# Nanobody mutations at the interface with a Synergistales DUF3343 protein

The target is a DUF3343 domain-containing protein from Synergistales, possibly a single domain of it.

Target sequence: MECLATFDTTHMALFFEKACRAEGLSVKIVPVPRQISASCGLACSYPCGELDHVKNIAVERAIEVAEYHELAS

Starting nanobody, numbered sequentially along the chain: QVQLVESGGGLVQAGGSLRLSCAASGSLSSFATVGWYRQAPGKQRELVAVITSRGYTYYADSVEGRSTISSDNAKNTVYLQLSSLKPEDTAVYYCNAERSRRYVSDGEYDYWGQGTQVTVSS

The predicted pose of the binder on its target:
């Protein structure tokens, strides 16, 4: 299972990654999977048990996340 | 087609300040975010600061507390004010503007300027 946050810009993906790592989360920038979007873009994978934590980070830092997805891996 | 032109770089003594400008040939309101990057010799390009179309700002740890990003929509310009400059701030600074990928699926969604050199002497 893979948990992804998607973003409308590269800038927000990079800030999300930075903010999550500052909170000790193991996150990774990845290309948006084709099953989510046909367009090129960046997503950030995060530990699936940490959805509420990453949502709080995004709210506290005013990071605009487009969608959160849970994908079978 | 949008062009970005950076200016305001130069040689400055440590402890000094500079204001970098990124002037857009089109309306800034067409971009979701505008960011500043920098690249020092032998290093990877790194994100420095970002401003969103809604006015939210983000800063890299290395410049937080010493930098301010702002926009002037009337002039179609984004500014990066750098203060308390250190020799390690020496780099070429680049402006990058992005449209939202959700709404621009088959066109250009990011644009880069040519860069402006900042050199901080000790």
């Amino acid at each position: 299972m893979e948990c992804l946050a998607t973003f409308d810009t590269t800038h927000m993906a990079l800030f999300f990654e930075k903010a999550c790592r500052a909170e000790g989360l193991s996150v990774k920038i990845v290309p948006v999977p084709r099953q989510i979007s046909a367009s090129c873009g960046l997503a950030c994978s995060y530990p699936c048990g940490e959805l509420d934590h990453v949502k709080n980070i995004a709210v506290e830092r005013a990071i605009e996340v487009a969608e959160y997805h849970e994908l079978a891996s | 087609q949008v062009q970005l032109v950076e200016s305001g770089g130069g040689l400055v003594q440590a402890g000094g300040s500079l204001r970098l400008s990124c002037a857009a040939s089109g309306s800034l309101s067409s971009f979701a975010t505008v960011g500043w990057y920098r690249q020092a010799p032998g290093k990877q390009r790194e994100l420095v600061a970002v401003i969103t179309s809604r006015g939210y700002t983000y800063y890299a740890d290395s410049v937080e507390g010493r930098s301010t990003i702002s926009s002037d929509n009337a002039k179609n310009t984004v500014y990066l004010q750098l203060s308390s400059l250190k020799p390690e701030d020496t780099a070429v600074y680049y402006c990058n503007a992005e449209r939202s990928r959700r709404y621009v699926s088959d066109g250009e969604y990011d644009y880069w300027g040519q860069g402006t050199q900042v050199t901080v002497s000790s």

All structures and binding effects here come from computed models of the complex, not from measurements.

## CDR2 and its neighbors

The first candidate is V50I+Y59D, in the nanobody's CDR2. V50 rests against target H11 and F15, while Y59 only grazes target F15 and K18. Predicted binding is essentially unchanged, so the starting design remains the running best. I50 keeps the same partners and D59 has no lasting contact, while nanobody Y58 and L47 rearrange some of theirs. Position 50 appears to have room for a slightly larger hydrophobic side chain.

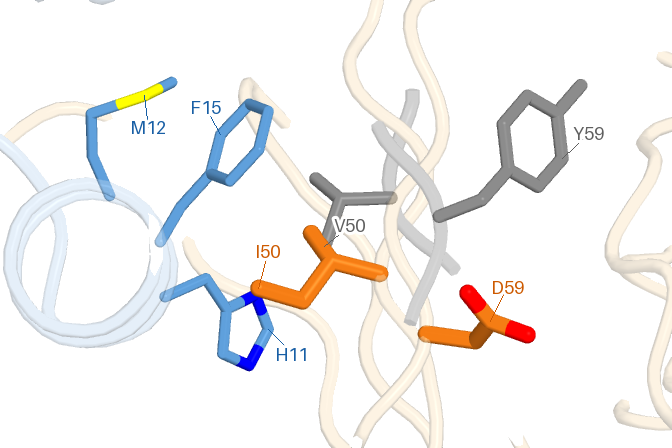
V50I+Y59D near target H11, M12 and F15, with old side chains in gray, new ones in orange and target residues in blue. These views use one predicted model apiece and draw its polar contacts as dashes; the discussion ignores those that don't recur across predictions.

R54L+S100R+R102S changes CDR2 and CDR3 together. R54 forms a salt bridge with target E64, S100 brushes target D8, and R102 packs against D8 and pairs with its charge. The calculation shows no clear preference, and the mutations are dropped. L54 loses contact, but R100 takes over the bridge to E64 and lies against D8, while S102 hydrogen-bonds to D8. The acidic residues still have partners, which may explain the even trade.

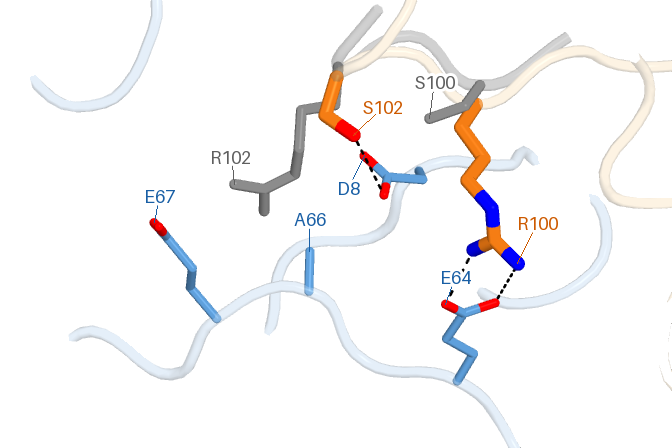
R102S and S100R with target D8, E64, A66 and E67.

Y56R replaces a CDR2 tyrosine that lies against target A62. Predicted binding is improved, and this becomes the running best. R56 still packs against A62, and elsewhere nanobody T33 gains a hydrogen bond to target T9 and L47 reaches target H11, although Y58 and D61 each give up some contact. A positive charge plausibly suits the neighborhood of target E64, but no salt bridge from R56 appears in this model.

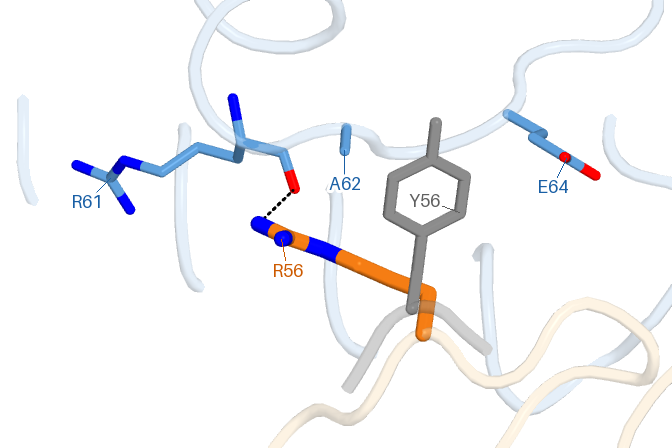
Y56R beside target R61, A62 and E64.

## CDR1 and CDR3 along target D8 to H11

A32R+G35Q+E98V involves two CDR1 residues and one in CDR3. A32 and G35 lightly touch target T9 and H11, respectively. E98 packs along target T9 to H11 and hydrogen-bonds to the side chains and backbone of T10 and H11. This candidate is strongly disfavored by the calculation, which finds no reliable binding pose. Valine cannot supply the glutamate's hydrogen bonds, and the larger CDR1 side chains could crowd the interface, so any of the three may be responsible.

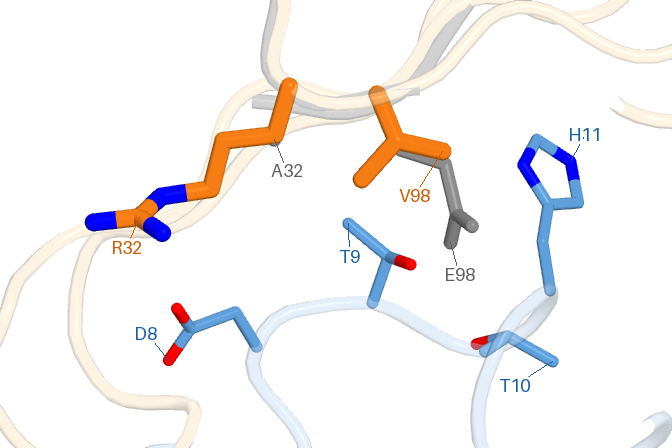
E98V and A32R overlaid on the earlier pose, with target D8, T9, T10 and H11.

In S100H+Y109S, both mutations fall in CDR3, where S100 skims target D8 and Y109 hydrogen-bonds to the D8 backbone. Predicted binding is sharply reduced, with no dependable pose. Serine is probably too short to replace the tyrosine's bond, and losing the ring may alter the loop's shape. The histidine's share cannot be separated out.

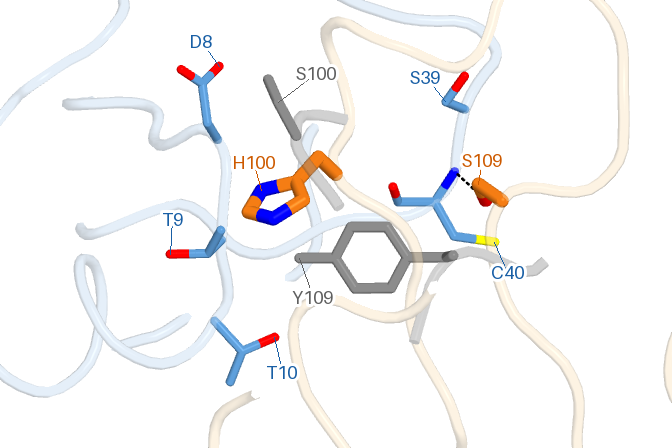
S100H+Y109S near target D8, T9, T10, S39 and C40.

V34L+R56L+S100M+S105F spans all three CDRs. V34 is at the fringe of target H11, R56 lies against target A62, S100 just reaches target D8, and S105 has no regular partner. Predicted binding is reduced. M100 packs against D8, but L56 hardly reaches A62, L34 stays marginal and F105 finds nothing. The contacts that nanobody T33 and L47 gained with Y56R disappear, as does a hydrogen bond from E98 to target H11. Losing R56 is a reasonable suspect, though it is not tested alone.

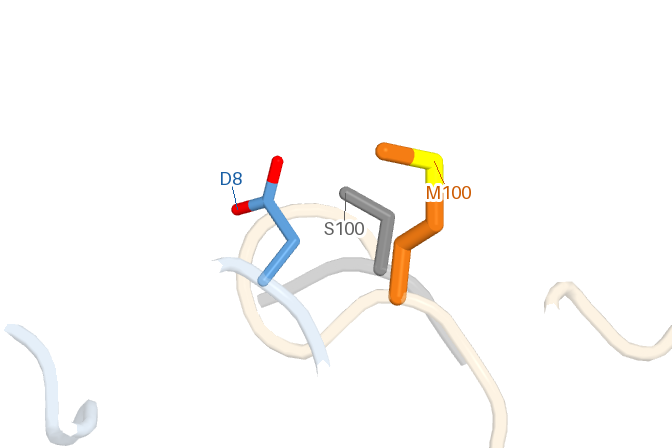
S100M next to target D8.

## The two flanks, toward target E64 and G41

T52K+R101Q alters both sides of the site. T52 in CDR2 has no steady contact. R101 in CDR3 makes a backbone-to-backbone hydrogen bond with target D8, packs against D8, C40 and G41, and hydrogen-bonds to T10 and the C40 backbone. The pair is favored by the calculation and joins the running best. K52 packs against target M12 and forms a salt bridge with E64, a good use of lysine's greasy stem and charged tip. Q101 keeps the backbone bond and lies against D8 and T9, while nanobody R102 loses its bridge to D8. The lysine's new contacts are the likelier source of the gain, but the mutations arrive together.

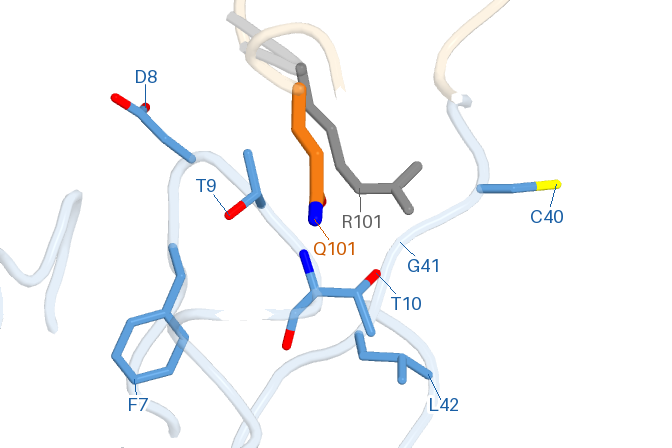
R101Q among target F7, D8, T9, T10, C40, G41 and L42.

G35L puts a side chain on the CDR1 glycine that just meets target H11. Predicted binding is greatly reduced, and the complex has no convincing pose. This single mutation suggests that the glycine leaves space for the histidine or for nearby nanobody side chains, which would also fit the earlier result with G35Q.

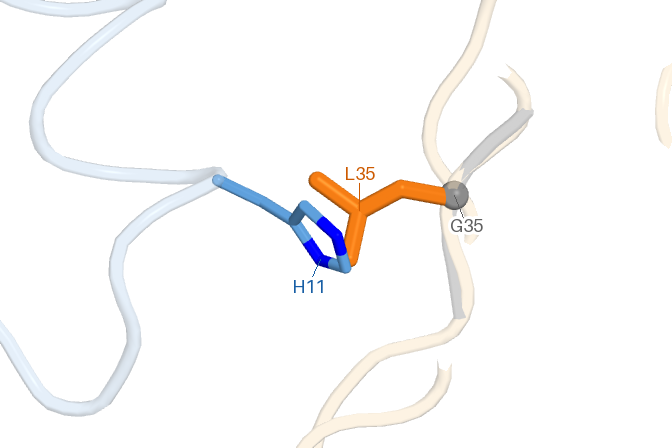
G35L overlaid on the earlier pose, beside target H11.

The next candidate is V34I+Y58N+D106G. V34 grazes target H11, and D106 in CDR3 has no persistent contact. Y58 in CDR2 covers target M12, F15 and A62 and hydrogen-bonds to the A62 backbone. The set is heavily disfavored by the calculation, and no trustworthy pose emerges. Lost aromatic packing or a more flexible CDR3 could each matter, but this result cannot distinguish them.

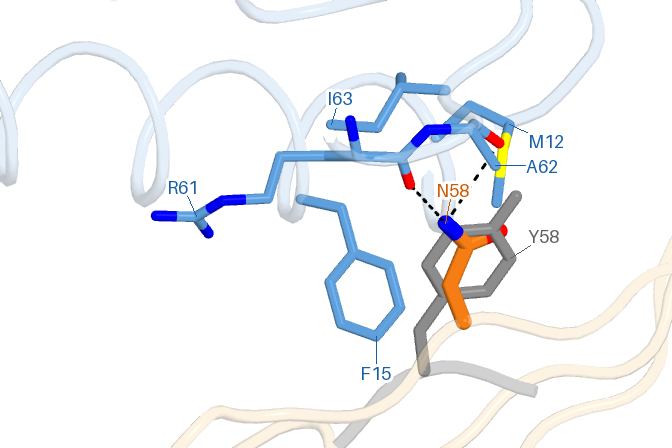
Y58N with target M12, F15, R61, A62 and I63.

S53R changes a CDR2 serine with no regular target partner. Predicted binding is about unchanged, and the running best keeps its serine. R53 finds no partner either, so added positive charge at this spot seems to do little by itself.

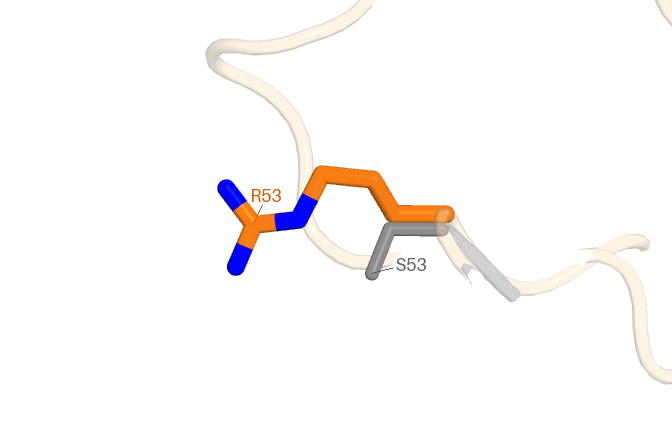
S53R, with no target residue close enough to be drawn.

T33S+K52T+Q101R+D106G restores two starting residues and changes two others. T33 hydrogen-bonds to target T9 and H11 and packs against them and M12. K52 contacts target M12 and E64, Q101 lies along target D8 and T9, and D106 has no partner. Predicted binding is reduced. S33 keeps the hydrogen bonds but loses the packing, and T52 loses contact altogether. R101 regains target T10 and G41, and R102 bridges to D8 again, apparently without making up the difference. The result fits useful roles for the threonine methyl group and the lysine, though neither is isolated.

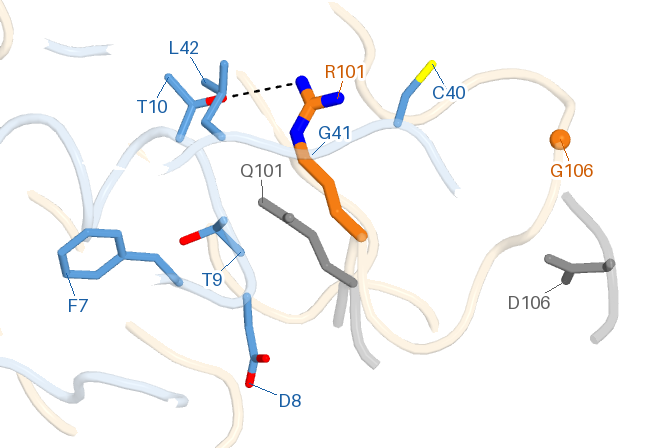
Q101R and D106G, shown with target F7, D8, T9, T10, C40, G41 and L42.

## CDR1 and the surface around target H11

T33Y substitutes an aromatic ring for the threonine that hydrogen-bonds to target T9 and H11 and nestles against them and M12. This mutation is strongly disfavored by the calculation, leaving no credible pose. The site probably needs a small side chain with a hydroxyl close to the backbone. Tyrosine holds its hydroxyl much farther out and needs far more room.

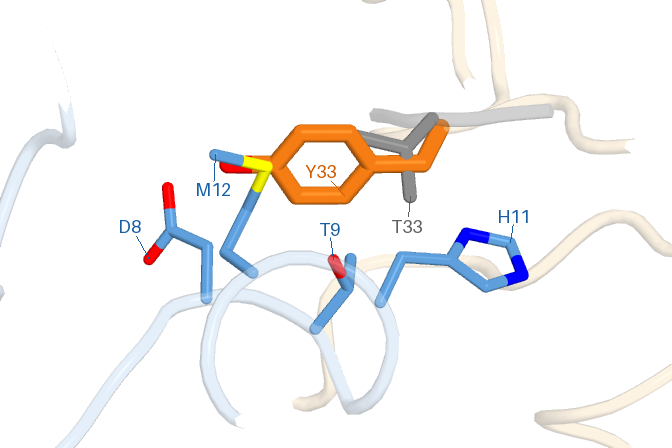
T33Y overlaid on the earlier pose, with target D8, T9, H11 and M12.

V34S+R56A+E98P affects V34 at the edge of target H11, R56 against target A62, and E98 with its packing and hydrogen bonds along target T9 to H11. Predicted binding is severely reduced, and the model cannot place the nanobody reliably. Proline removes the carboxylate and constrains the CDR3 backbone, which makes it a strong suspect. Shrinking the other two residues may add to the loss.

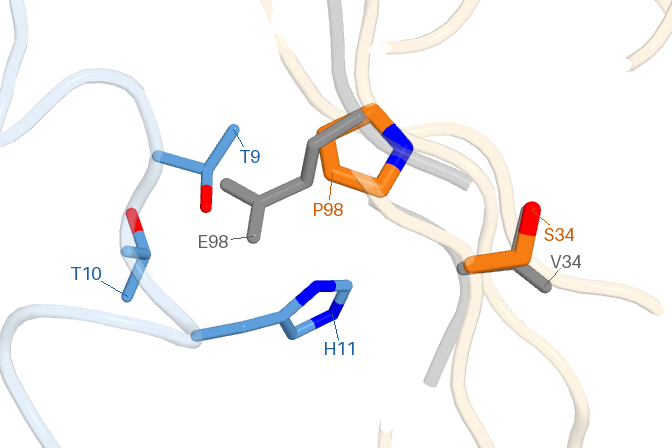
E98P and V34S overlaid on the earlier pose, near target T9, T10 and H11.

V34I+S53R+Y58N recombines mutations already seen. V34 brushes target H11, S53 has no partner, and Y58 packs against target M12, F15 and A62 while bonding to the A62 backbone. Predicted binding is improved, and all three enter the running best. N58 keeps contact with F15 and hydrogen-bonds to the backbone of target R61 and A62, a job well suited to a short amide. I34 stays marginal and R53 makes no contact. Nanobody Y37 gains target L14, R102 regains its bridge to D8, and K52 trades its E64 bridge for the A62 backbone, while T33 lets go of M12.

The tyrosine at 58 is therefore replaceable. The earlier V34I+Y58N+D106G differs only at positions 53 and 106. That points toward D106G as a liability, but another candidate holds its pose with that mutation, and R53 may help in this setting. The contacts do not explain the size of the difference.

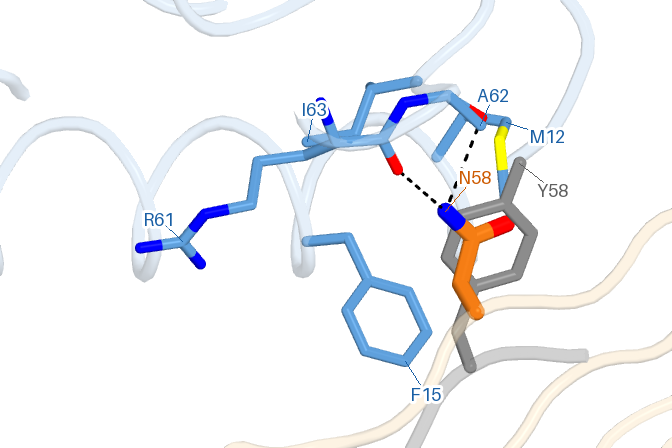
Y58N facing target M12, F15, R61, A62 and I63.

## CDR3 and the residues supporting the interface

L28I+Y103A+S105R+D110S changes L28 in CDR1 and three CDR3 residues. Y103 lightly touches target S39, and the others have no steady contact. The combination is favored by the calculation and becomes the running best. None of the new side chains holds a target contact. However, nanobody S100 now packs against and hydrogen-bonds to target D8, while E98 loses its hydrogen bonds to H11. A shift in CDR3 shape or a more positive net charge could be responsible, and no single mutation can take the credit.

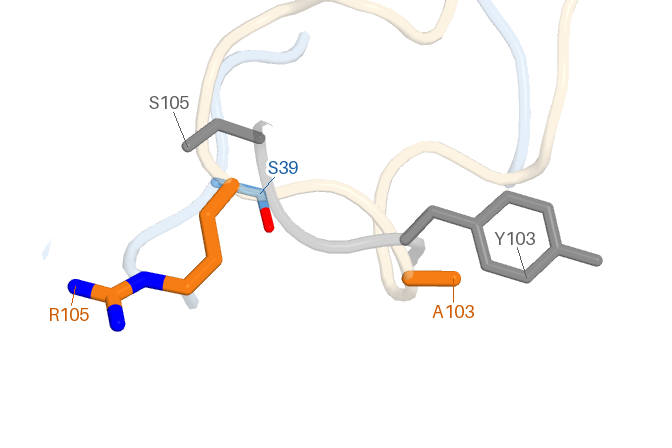
S105R and Y103A, with target S39.

In T33I+Y59N+R105S+Y109W, T33 packs against and hydrogen-bonds to target T9 and H11, and Y59 grazes target F15. R105 and Y109 have no lasting contacts in the running best. Predicted binding is drastically reduced, with no reliable pose. Isoleucine keeps threonine's branched shape but lacks its hydroxyl, so lost hydrogen bonding is a plausible cause, although three other mutations accompany it.

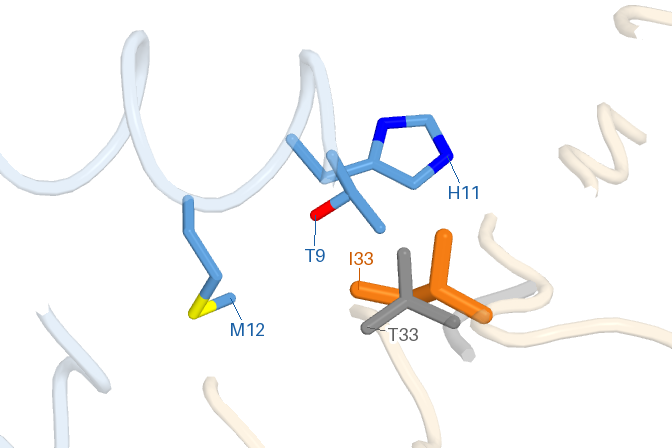
T33I near target T9, H11 and M12.

E98R+R105L reverses one CDR3 charge and removes another. E98 packs along target T9 to H11 and hydrogen-bonds to the side chain and backbone of T10, while R105 has no partner. The pair is strongly disfavored by the calculation, which produces no convincing pose. Arginine is longer than glutamate and cannot accept the same hydrogen bonds. Every replacement of E98 has had this result, though always alongside other mutations.

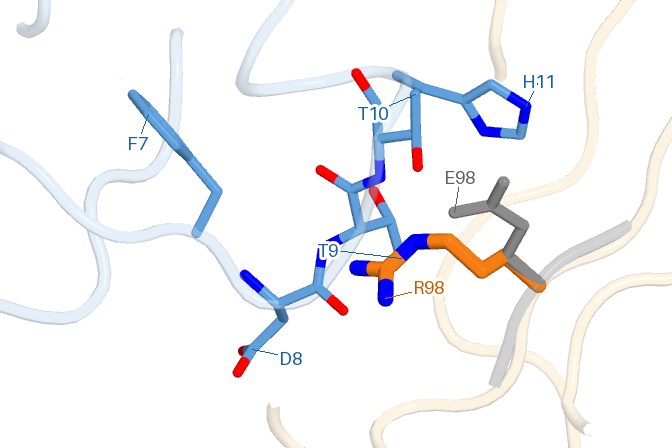
E98R overlaid on the earlier pose, with target F7, D8, T9, T10 and H11.

I34Y enlarges a CDR1 residue that only skims target H11. Predicted binding is markedly reduced. Y34 makes the same faint contact, but nanobody Y37 loses target L14, and Q101 loses a hydrogen bond to the backbone of target L42. This position usually points into the nanobody core, so a bulky ring may displace the residues that do touch the target.

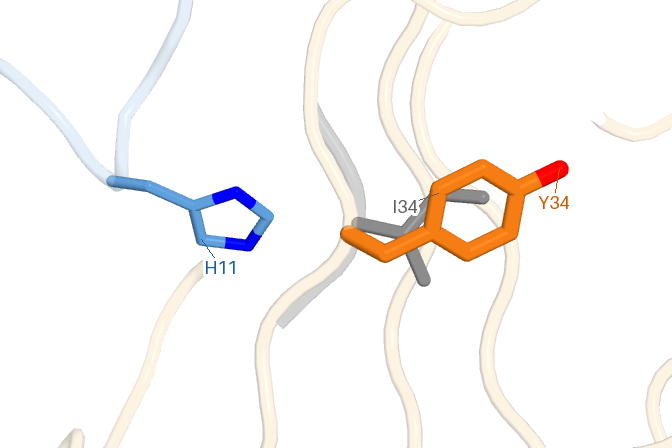
I34Y beside target H11.

K52R+N96D+R99W+S100N combines one CDR2 mutation with three in CDR3. K52 lies against target M12 and bonds to the A62 backbone, and N96 hydrogen-bonds to target H11. R99 brushes target D8 and T9, while S100 packs against and bonds to D8. Predicted binding is reduced, so the running best stands. R52 keeps the A62 bond but loses M12, and N100 keeps only its packing. D96 still bonds to H11 and also packs against it, and W99 stays peripheral. Nanobody R102 adds contacts with target F7 and D8 and a salt bridge to E67. The losses at 52 and 100 may outweigh those gains, but the cause is not isolated.

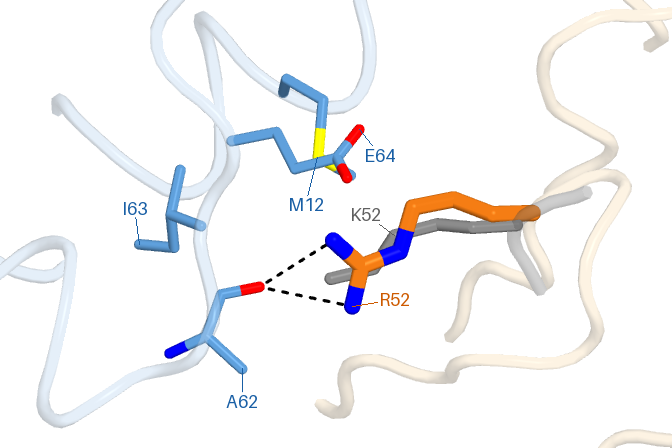
K52R with target M12, A62, I63 and E64.

## The complete interface

The best design overall carries L28I+V34I+T52K+S53R+Y56R+Y58N+R101Q+Y103A+S105R+D110S. Its predicted binding is greatly improved over the start, although the modelled interface is only moderately confident.

Its sequence is: QVQLVESGGGLVQAGGSLRLSCAASGSISSFATIGWYRQAPGKQRELVAVIKRRGRTNYADSVEGRSTISSDNAKNTVYLQLSSLKPEDTAVYYCNAERSQRAVRDGEYSYWGQGTQVTVSS

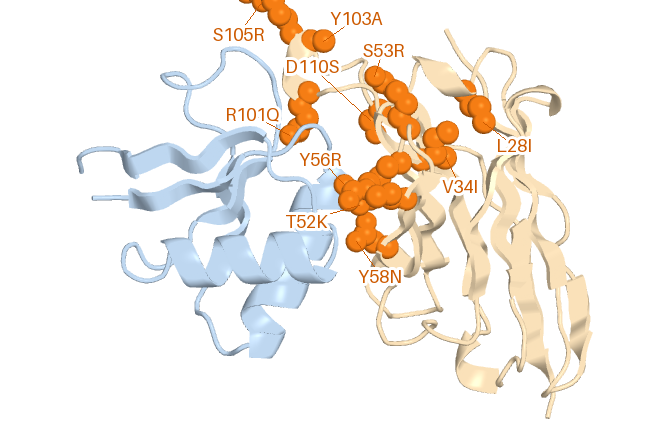
The whole complex, with the target in pale blue, the nanobody in pale orange and side chains that differ from the start as orange spheres.

The predictions favor a close, polar fit around target T9, T10 and H11. On the nanobody, that means a small hydroxyl side chain at 33, preferably threonine, glycine at 35, glutamate at 98 and a hydrogen-bonding residue such as N96. Beside these, Y37, L47 and V50 provide hydrophobic cover for the target helix bearing H11, M12, L14 and F15.

Along the target's R61 to E64 stretch, the favored design uses long basic side chains and a short amide. Nanobody K52 reaches M12 and the A62 backbone, R56 now forms a salt bridge with E64, and N58 bonds to the backbone of R61 and A62. On the other flank, nanobody S100, Q101 and R102 engage target D8 through hydrogen bonds and charge pairing, with Q101 also reaching G41 and L42.

The clearest things to avoid, each shown by a single mutation, are bulky side chains at nanobody positions 33, 34 and 35. Replacing E98 also looks risky, as do Y109 substitutions and D106G, though that evidence comes only from combinations. Residues that hardly touch the target still deserve care, since changing them can shift predicted binding in either direction.